# Mutating a nanobody against a fibronectin type-III domain

The nanobody covers a patch of strands and loops on its target, a fibronectin type-III domain-containing protein. The patch takes in the N-terminal segment, a strand with backbone groups available for pairing, the loop after it, and neighbouring hydrophobic side chains.

Target sequence: MPAPDLEIVAGTTFGFEVTWEDGSGTQTPIDISGCAVRFQVRTGTDKLLVDCSTENGCIEVTDPATGIIAVQVKPEQTRGHYPSQWEGADYELRVYFPSGDVYSILRGRAKLLRGAIHD

Starting nanobody: QVQLVESGGGLVQPGGSLRLSCAASGITGRVTSMGWYRQAPGKQRELVARSYDDGRTEYADSVKGRFTISRDNDKSTVYLQMNSLKPEDTAVYYCNIEEYFSEHGVTLHSWGQGTQVTVSS

Structure prediction before any mutation:
């Protein structure tokens, strides 16, 4: 099953939560203690549209051993954006281990919507 | 992404009943569970009831025997029947759905915006 497309309304708080699990028959959550996490949205021409990380406060790992990765895109990251800027945009969520290993755990399409309120 | 719409909250006297509904749309993964959480002012969000895809149900101790979770799989809807309501049940009630994406090994957790339940004389 491909990952879900994300639809983000410009200038609003947008969030999602995931748990990363191993591929065993028990679906055991992967221990991400000490890891950094990053979520980015980029255009097909590699322009950065959204940048969230554990370092900038947009991502929280609440219980690293069994925890949920909570991503919250802040309104200012998308304020003033237009859907045409997001043509062909994709998102990616990565986990960075202290060992230097880096895993891409979720990827999909990202789409911007505009509401009637413009800030 | 999943969109969740809760309904059925309101004001009720102690001993009364309410039935909450949560309709899900935009499901693309395997639904592994659907459930209800609640959050009273100044408290942490807590599990109320959860229904798993293998038929198991889970209830908070404080609601066992009074609340019943049920699902209509054809409509992707989960219900919470709340009987014998007490003032302590006053909270915002949130619908939750978990979707598993096997190609990525992740579970996506989705939340509704909540519906207020107030139990007072």
């Amino acid at each position: 099953m491909p990952a879900p497309d994300l639809e983000i309304v410009a200038g609003t708080t947008f969030g999602f939560e995931v748990t990363w699990e191993d591929g065993s028959g028990t679906q055991t959550p992967i221990d991400i203690s000490g890891c950094a996490v990053r979520f980015q949205v980029r255009t097909g021409t590699d322009k950065l549209l959204v940048d969230c990380s554990t370092e900038n406060g947009c991502i929280e790992v609440t219980d690293p051993a069994t925890g949920i990765i909570a991503v919250q895109v802040k309104p200012e990251q998308t304020r003033g954006h237009y859907p045409s800027q997001w043509e062909g945009a994709d998102y990616e969520l990565r986990v960075y281990f202290p060992s230097g290993d880096v895993y891409s755990i979720l990827r999909g399409r990202a789409k911007l919507l505009r509401g009637a309120i413009h800030d | 992404q999943v969109q969740l719409v809760e309904s059925g909250g309101g004001l009720v006297q102690p001993g009364g009943s309410l039935r909450l509904s949560c309709a899900a749309s935009g499901i693309t993964g395997r639904v592994t569970s659907m459930g209800w959480y609640r959050q009273a002012p100044g408290k942490q969000r807590e599990l109320v009831a959860r229904s798993y895809d293998d038929g198991r149900t889970e209830y908070a101790d404080s609601v066992k025997g009074r609340f019943t979770i049920s699902r209509d799989n054809d409509k992707s809807t989960v219900y919470l029947q709340m009987n014998s309501l007490k003032p302590e049940d006053t909270a915002v009630y949130y619908c939750n759905i978990e979707e598993y994406f096997s190609e990525h090994g992740v579970t996506l957790h989705s939340w509704g915006q909540g519906t207020q339940v107030t139990v007072s004389s």

Numbering is sequential along each chain and follows no antibody scheme. At the start, the binder's CDR3 loop runs alongside the target strand, with its Gly105, Thr107 and His109 making backbone hydrogen bonds to target Glu21, Thr19 and Glu17. All structures and outcomes here are computed, and none is measured in an experiment. Each design mutates the parent sequence, meaning the leading binder at that point.

## Design 1

The binder mutations are Phe101 to Tyr and Gly105 to Asn. Phe101 rests against target Ala3 and Pro4, while Gly105 pairs with target Glu21. Compared with the parent sequence, the variant is predicted to bind better, and both mutations are carried forward.

Tyr101 adds target Pro2 to its contacts, and Asn105 keeps the backbone bond while reaching target Asp22. The wider coverage may outweigh a lost contact between binder Val106 and target Ile105, but neither mutation can be credited alone.

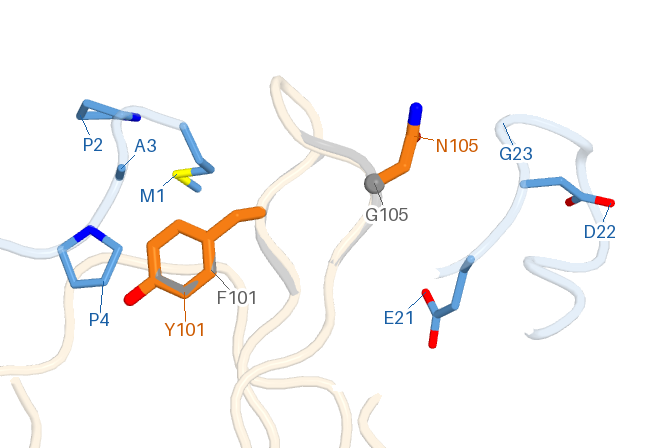
Phe101 to Tyr and Gly105 to Asn near target Pro2, Ala3, Pro4, Glu21 and Asp22, with old side chains gray, new ones orange and target residues blue. Dashes in these pictures mark polar contacts in a single prediction; a bond that most other predictions lack is treated as absent in the text.

## Design 2

Tyr101 to Asp replaces the binder ring lying along target Pro2, Ala3 and Pro4. What this does, in the prediction, is reduce binding, so Tyr101 stays.

Asp101 only grazes target Met1. A short, charged side chain is probably a poor substitute for a ring on this nonpolar stretch.

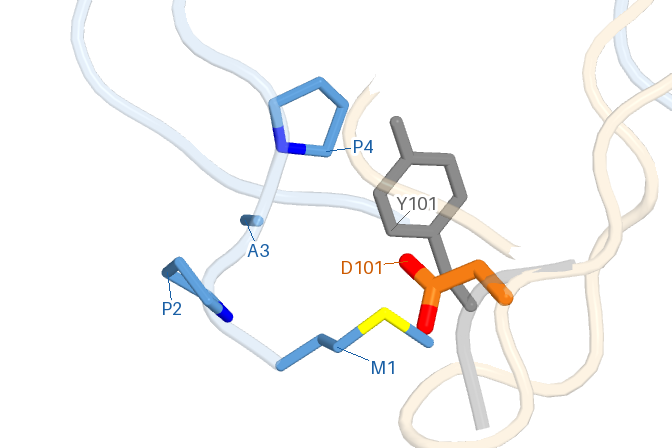
Tyr101 to Asp beside target Met1, Pro2, Ala3 and Pro4.

## Design 3

His104 to Thr comes with Leu108 to Trp. In the parent sequence, His104 contacts target Ala3 and Leu106, and Leu108 contacts target Phe16. The variant is computed to be affinity-enhancing and becomes the parent sequence.

Thr104 hydrogen-bonds through its backbone to target Trp20, and lies against target Ile105 while bonding to that residue's backbone. Trp108 spans target Pro4, Leu6, Phe16, Val18 and Leu106. Binder Ser102 and Glu103 also gain backbone bonds to target Met1. The new hydrogen bonds, the fuller hydrophobic contact or both could be responsible.

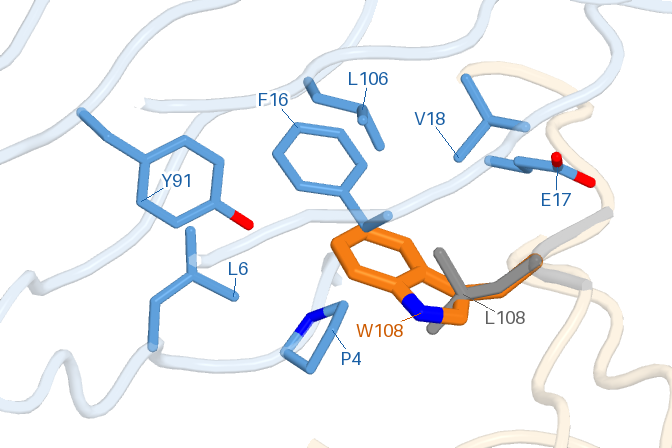
Leu108 to Trp among target Pro4, Leu6, Phe16, Val18 and Leu106.

## Design 4

Val106 to Pro alters a binder residue nestled against target Val18, Trp20, Ile105 and Leu106. Relative to the parent sequence, this binder shows a large loss of predicted affinity and is dropped.

Proline keeps those neighbours, but binder Ser102 loses its bonds to target Met1, and binder Tyr100 leaves target Gln27. Proline restricts the backbone and has no amide hydrogen, so it may distort the loop.

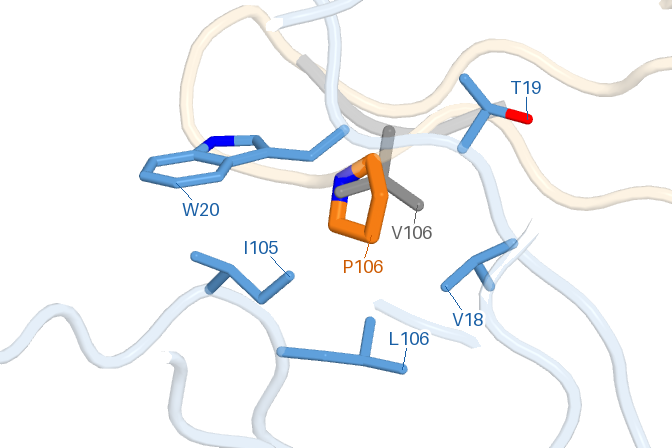
Val106 to Pro with target Val18, Trp20, Ile105 and Leu106.

## Design 5

Here the binder takes Tyr100 to Phe and Glu103 to Leu. Tyr100 touches target Gln27. Glu103 bonds to the backbone of target Met1, contacts target Pro2 and forms a salt bridge with target Arg107. With both mutations, the binder's modelled hold loosens, and neither is kept.

Both new residues make only faint contact, and the salt bridge and the backbone pairing with target Met1 disappear. Losing the negative charge opposite the arginine is a plausible cause, though this design alone cannot separate the mutations.

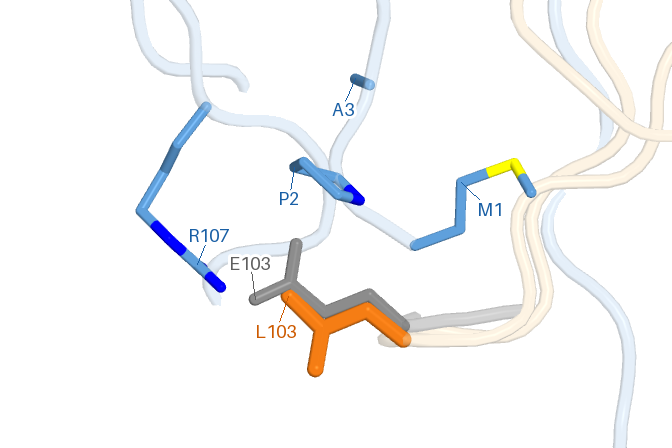
Glu103 to Leu near target Met1, Pro2 and Arg107.

## Design 6

Val106 to Ile enlarges the binder side chain facing target Val18, Trp20, Ile105 and Leu106. In this mutant, predicted binding is preserved, and the parent sequence stands.

Isoleucine meets the same residues. Like valine, it is hydrophobic, beta-branched and comfortable in a strand, which probably explains why it is tolerated where proline is not.

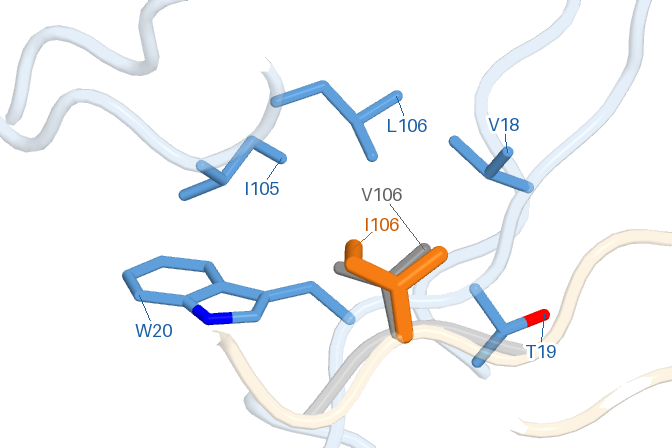
Val106 to Ile with target Val18, Trp20, Ile105 and Leu106.

## Design 7

Tyr100 to Phe, now alone, removes the hydroxyl from the binder residue touching target Gln27. Set against the parent sequence, its computed binding is judged equivalent. Tyr100 is retained.

Phe100 merely brushes target Met1, Glu21 and Gln27, so the hydroxyl appears dispensable. This points to Glu103 to Leu as the likely source of the loss in design 5.

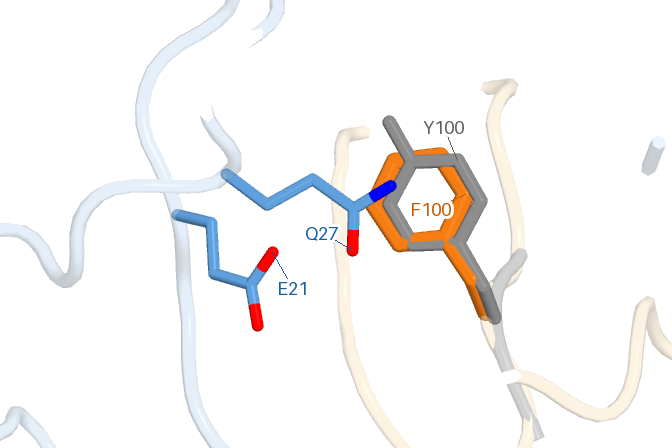
Tyr100 to Phe near target Glu21 and Gln27.

## Design 8

Asn105 to Lys is paired with Trp108 to Lys. Binder Asn105 bonds to the backbone of target Glu21 and touches target Gly23, while Trp108 covers the hydrophobic patch around target Phe16. The predicted effect is to reduce binding sharply, and the pair is discarded.

Lys105 keeps the asparagine's contacts, but Lys108 retains only target Val18, and backbone pairing with target Met1 is lost. A charge in the hydrophobic patch is the likelier cause, although it is not tested alone.

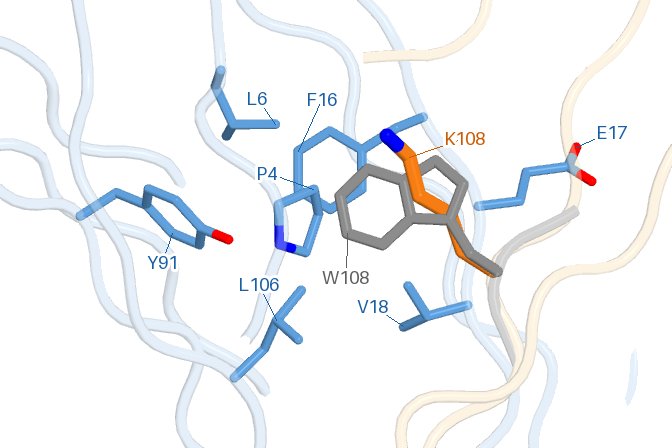
Trp108 to Lys among target Pro4, Leu6, Phe16, Val18 and Leu106.

## Design 9

Thr28 to Val changes a residue in the binder's CDR1 loop that only skims target Met1 and Pro4. The variant is predicted to be strongly affinity-lowering and is not kept.

Val28 has no consistent contact with the target, and binder Ser102 and Glu103 lose their bonds to target Met1. The direct contacts of position 28 do not explain so large an effect. Since valine resembles threonine in shape, the hydroxyl may help organize the binder's loops.

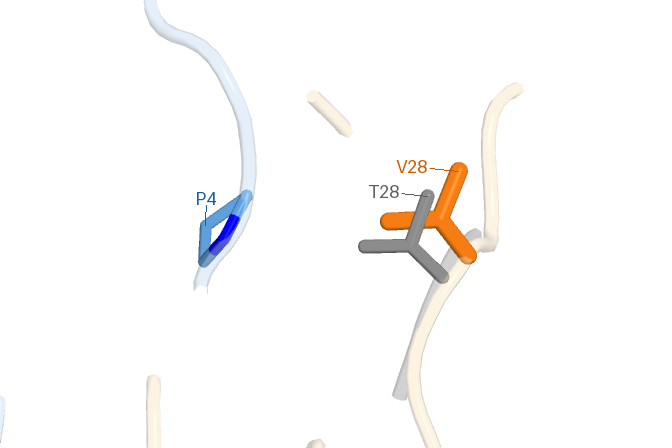
Thr28 to Val near target Pro4.

## Design 10

Thr28 to Trp puts a large ring where the binder lightly touches target Met1 and Pro4. Compared with the parent sequence, this binder shows a loss of computed affinity, so Thr28 stays.

Trp28 lies against target Ala3 and Pro4. Binder Tyr101 trades target Pro4 for target Leu106, and binder Ser102 loses its bonds to target Met1. Besides removing the hydroxyl, the mutation may make CDR1 compete with CDR3 for the same surface.

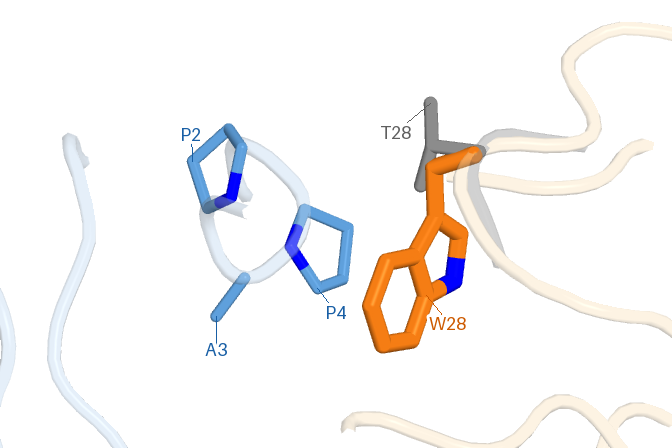
Thr28 to Trp beside target Pro2, Ala3 and Pro4.

## Design 11

The mutations are Tyr101 to Ala and Thr104 to Gln. Binder Tyr101 covers target Met1 through Pro4, and binder Thr104 bonds to target Trp20 and Ile105. With this pair, the predicted hold on the target loosens greatly, and the parent sequence stands.

Ala101 makes no lasting contact, and Gln104 touches target Ala3 and Leu106 without the threonine's hydrogen bonds. Binder Ser102 and Glu103 also lose their bonds to target Met1. Either mutation could unsettle this end of the loop.

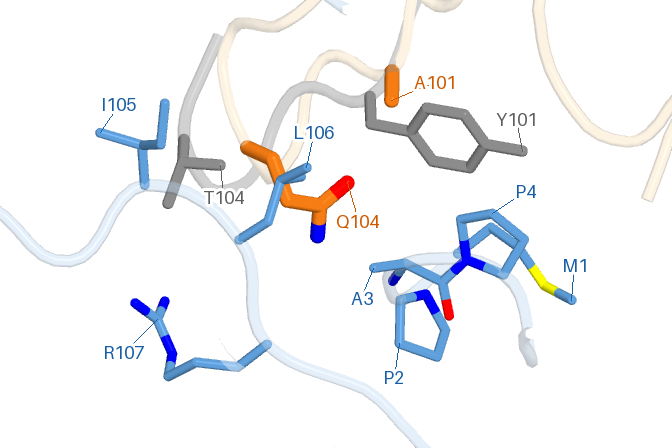
Tyr101 to Ala and Thr104 to Gln with target Met1 through Pro4, Ile105 and Leu106.

## Design 12

Trp108 to Met replaces the binder ring spanning target Pro4, Leu6, Phe16, Val18 and Leu106. The mutant's modelled binding is preserved, and Trp108 remains in the parent sequence.

Met108 reaches only target Pro4 and Val18. A flexible hydrophobic chain apparently suffices, which cautions against crediting the gain in design 3 to tryptophan's broad coverage.

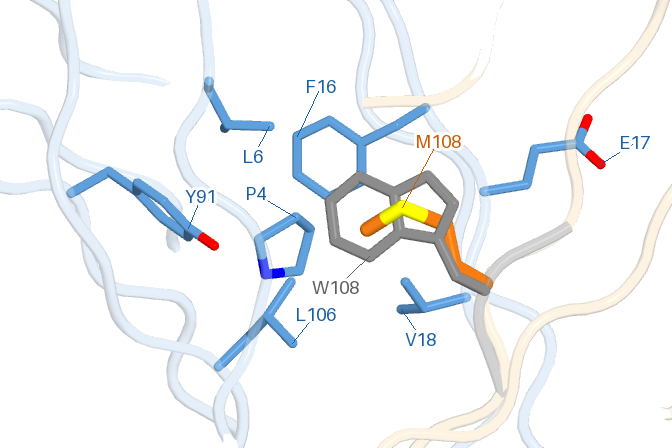
Trp108 to Met among target Pro4, Leu6, Phe16, Val18 and Leu106.

## Design 13

Thr28 to Leu accompanies Trp108 to Phe. Binder Thr28 skims target Met1 and Pro4, while Trp108 sits in the target's hydrophobic patch. The variant is computed to lower affinity greatly and is set aside.

Leu28 remains at the fringe, and Phe108 keeps the tryptophan's partners except target Leu6. Binder Ser102 and Glu103 again lose their bonds to target Met1. The resemblance to design 9 suggests that replacing Thr28 is costly, though Phe108 may contribute.

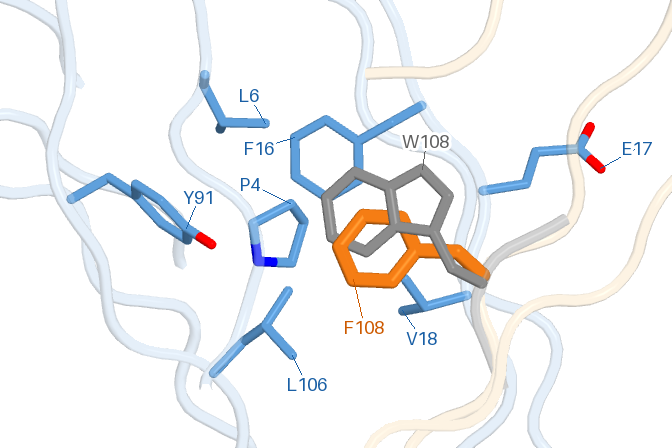
Trp108 to Phe among target Pro4, Leu6, Phe16, Val18 and Leu106.

## Design 14

Tyr100 to Phe is combined with Thr107 to Leu. Binder Tyr100 touches target Gln27, and binder Thr107 pairs with the backbone of target Thr19 and hydrogen-bonds to target Glu21. Relative to the parent sequence, this binder shows essentially no change in predicted affinity and is not adopted.

Phe100 makes only glancing contacts. Leu107 keeps the backbone pairing but loses the bond to target Glu21, which therefore seems to contribute little.

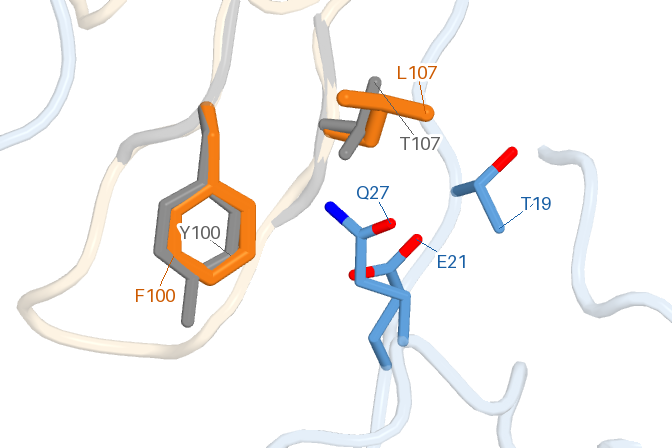
Tyr100 to Phe and Thr107 to Leu near target Thr19, Glu21 and Gln27.

## Design 15

Gly29 to Leu comes with Trp108 to Phe. Binder Gly29 grazes target Met1, and Trp108 occupies the target's hydrophobic patch. With these mutations, the binder's hold is expected to loosen, and neither is carried forward.

Phe108 keeps all the tryptophan's partners, Leu29 finds no stable contact, and binder Ser102 and Glu103 lose their bonds to target Met1. CDR1 may need glycine's small size or backbone freedom, but neither mutation is tested alone.

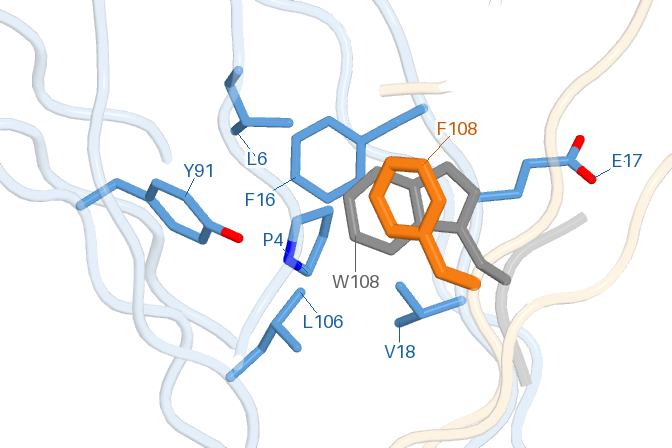
Trp108 to Phe with target Pro4, Leu6, Phe16, Val18 and Leu106.

## Design 16

Thr107 to Met changes the binder residue that pairs with target Thr19 and hydrogen-bonds to target Glu21. In this mutant, predicted binding is enhanced, and it becomes the parent sequence.

Met107 keeps the backbone pairing and lies against target Glu21 in place of the hydrogen bond. Binder His109 gains a bond to the backbone of target Thr19, while binder Val106 loses contact with target Trp20. The unbranched methionine may fit along the glutamate's carbon chain in a way that leucine does not.

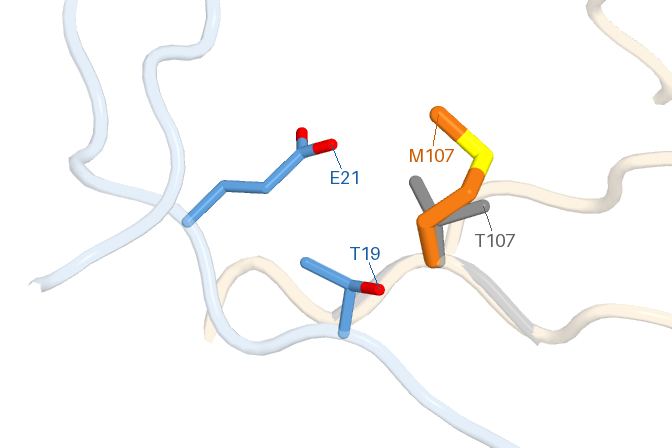
Thr107 to Met beside target Thr19 and Glu21.

## Design 17

Tyr100 to Leu swaps the binder ring beside target Gln27 for an aliphatic side chain. Against the parent sequence, its computed binding is judged worse, so Tyr100 stays.

Leu100 still touches target Gln27, while binder Glu103 loses contact with target Pro2. The contacts at position 100 do not explain the result. Since phenylalanine is tolerated, an aromatic ring may support the loop's shape.

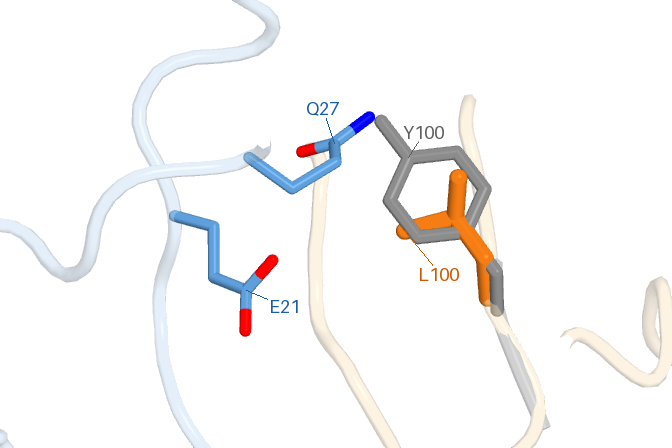
Tyr100 to Leu near target Glu21 and Gln27.

## The final design and what the target favors

Design 16 is the best overall and is predicted to bind far better than the starting nanobody, with a confidently modelled interface. It carries Phe101 to Tyr, His104 to Thr, Gly105 to Asn, Thr107 to Met and Leu108 to Trp.

Final nanobody: QVQLVESGGGLVQPGGSLRLSCAASGITGRVTSMGWYRQAPGKQRELVARSYDDGRTEYADSVKGRFTISRDNDKSTVYLQMNSLKPEDTAVYYCNIEEYYSETNVMWHSWGQGTQVTVSS

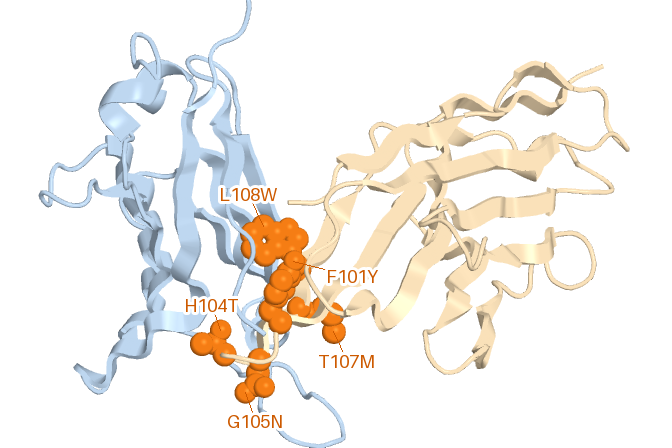
The final complex, with the target pale blue, the binder pale orange and side chains that differ from the start as orange spheres.

The predictions favor a CDR3 whose backbone pairs with target Glu21, Thr19 and Glu17 through binder positions 105, 107 and 109. Between these, hydrophobic side chains face the target: valine or isoleucine at binder position 106, and tryptophan or methionine at 108. At binder position 107, methionine is favored over threonine.

Toward the target's N-terminus, the favored binder has an aromatic ring at 100, tyrosine at 101 over the target's prolines, and glutamate at 103 opposite target Arg107. Binder Thr104 and Asn105 belong to improving pairs, though their separate contributions are unknown. Backbone bonds from binder Ser102 and Glu103 to target Met1 look worth preserving, since many designs with weaker predicted binding lose one or both.

The predictions disfavor aspartate at binder position 101, proline at 106 and leucine at 100, and probably leucine at 103 and lysine at 108. They also favor keeping binder Thr28, and possibly Gly29, even though these residues hardly meet the target.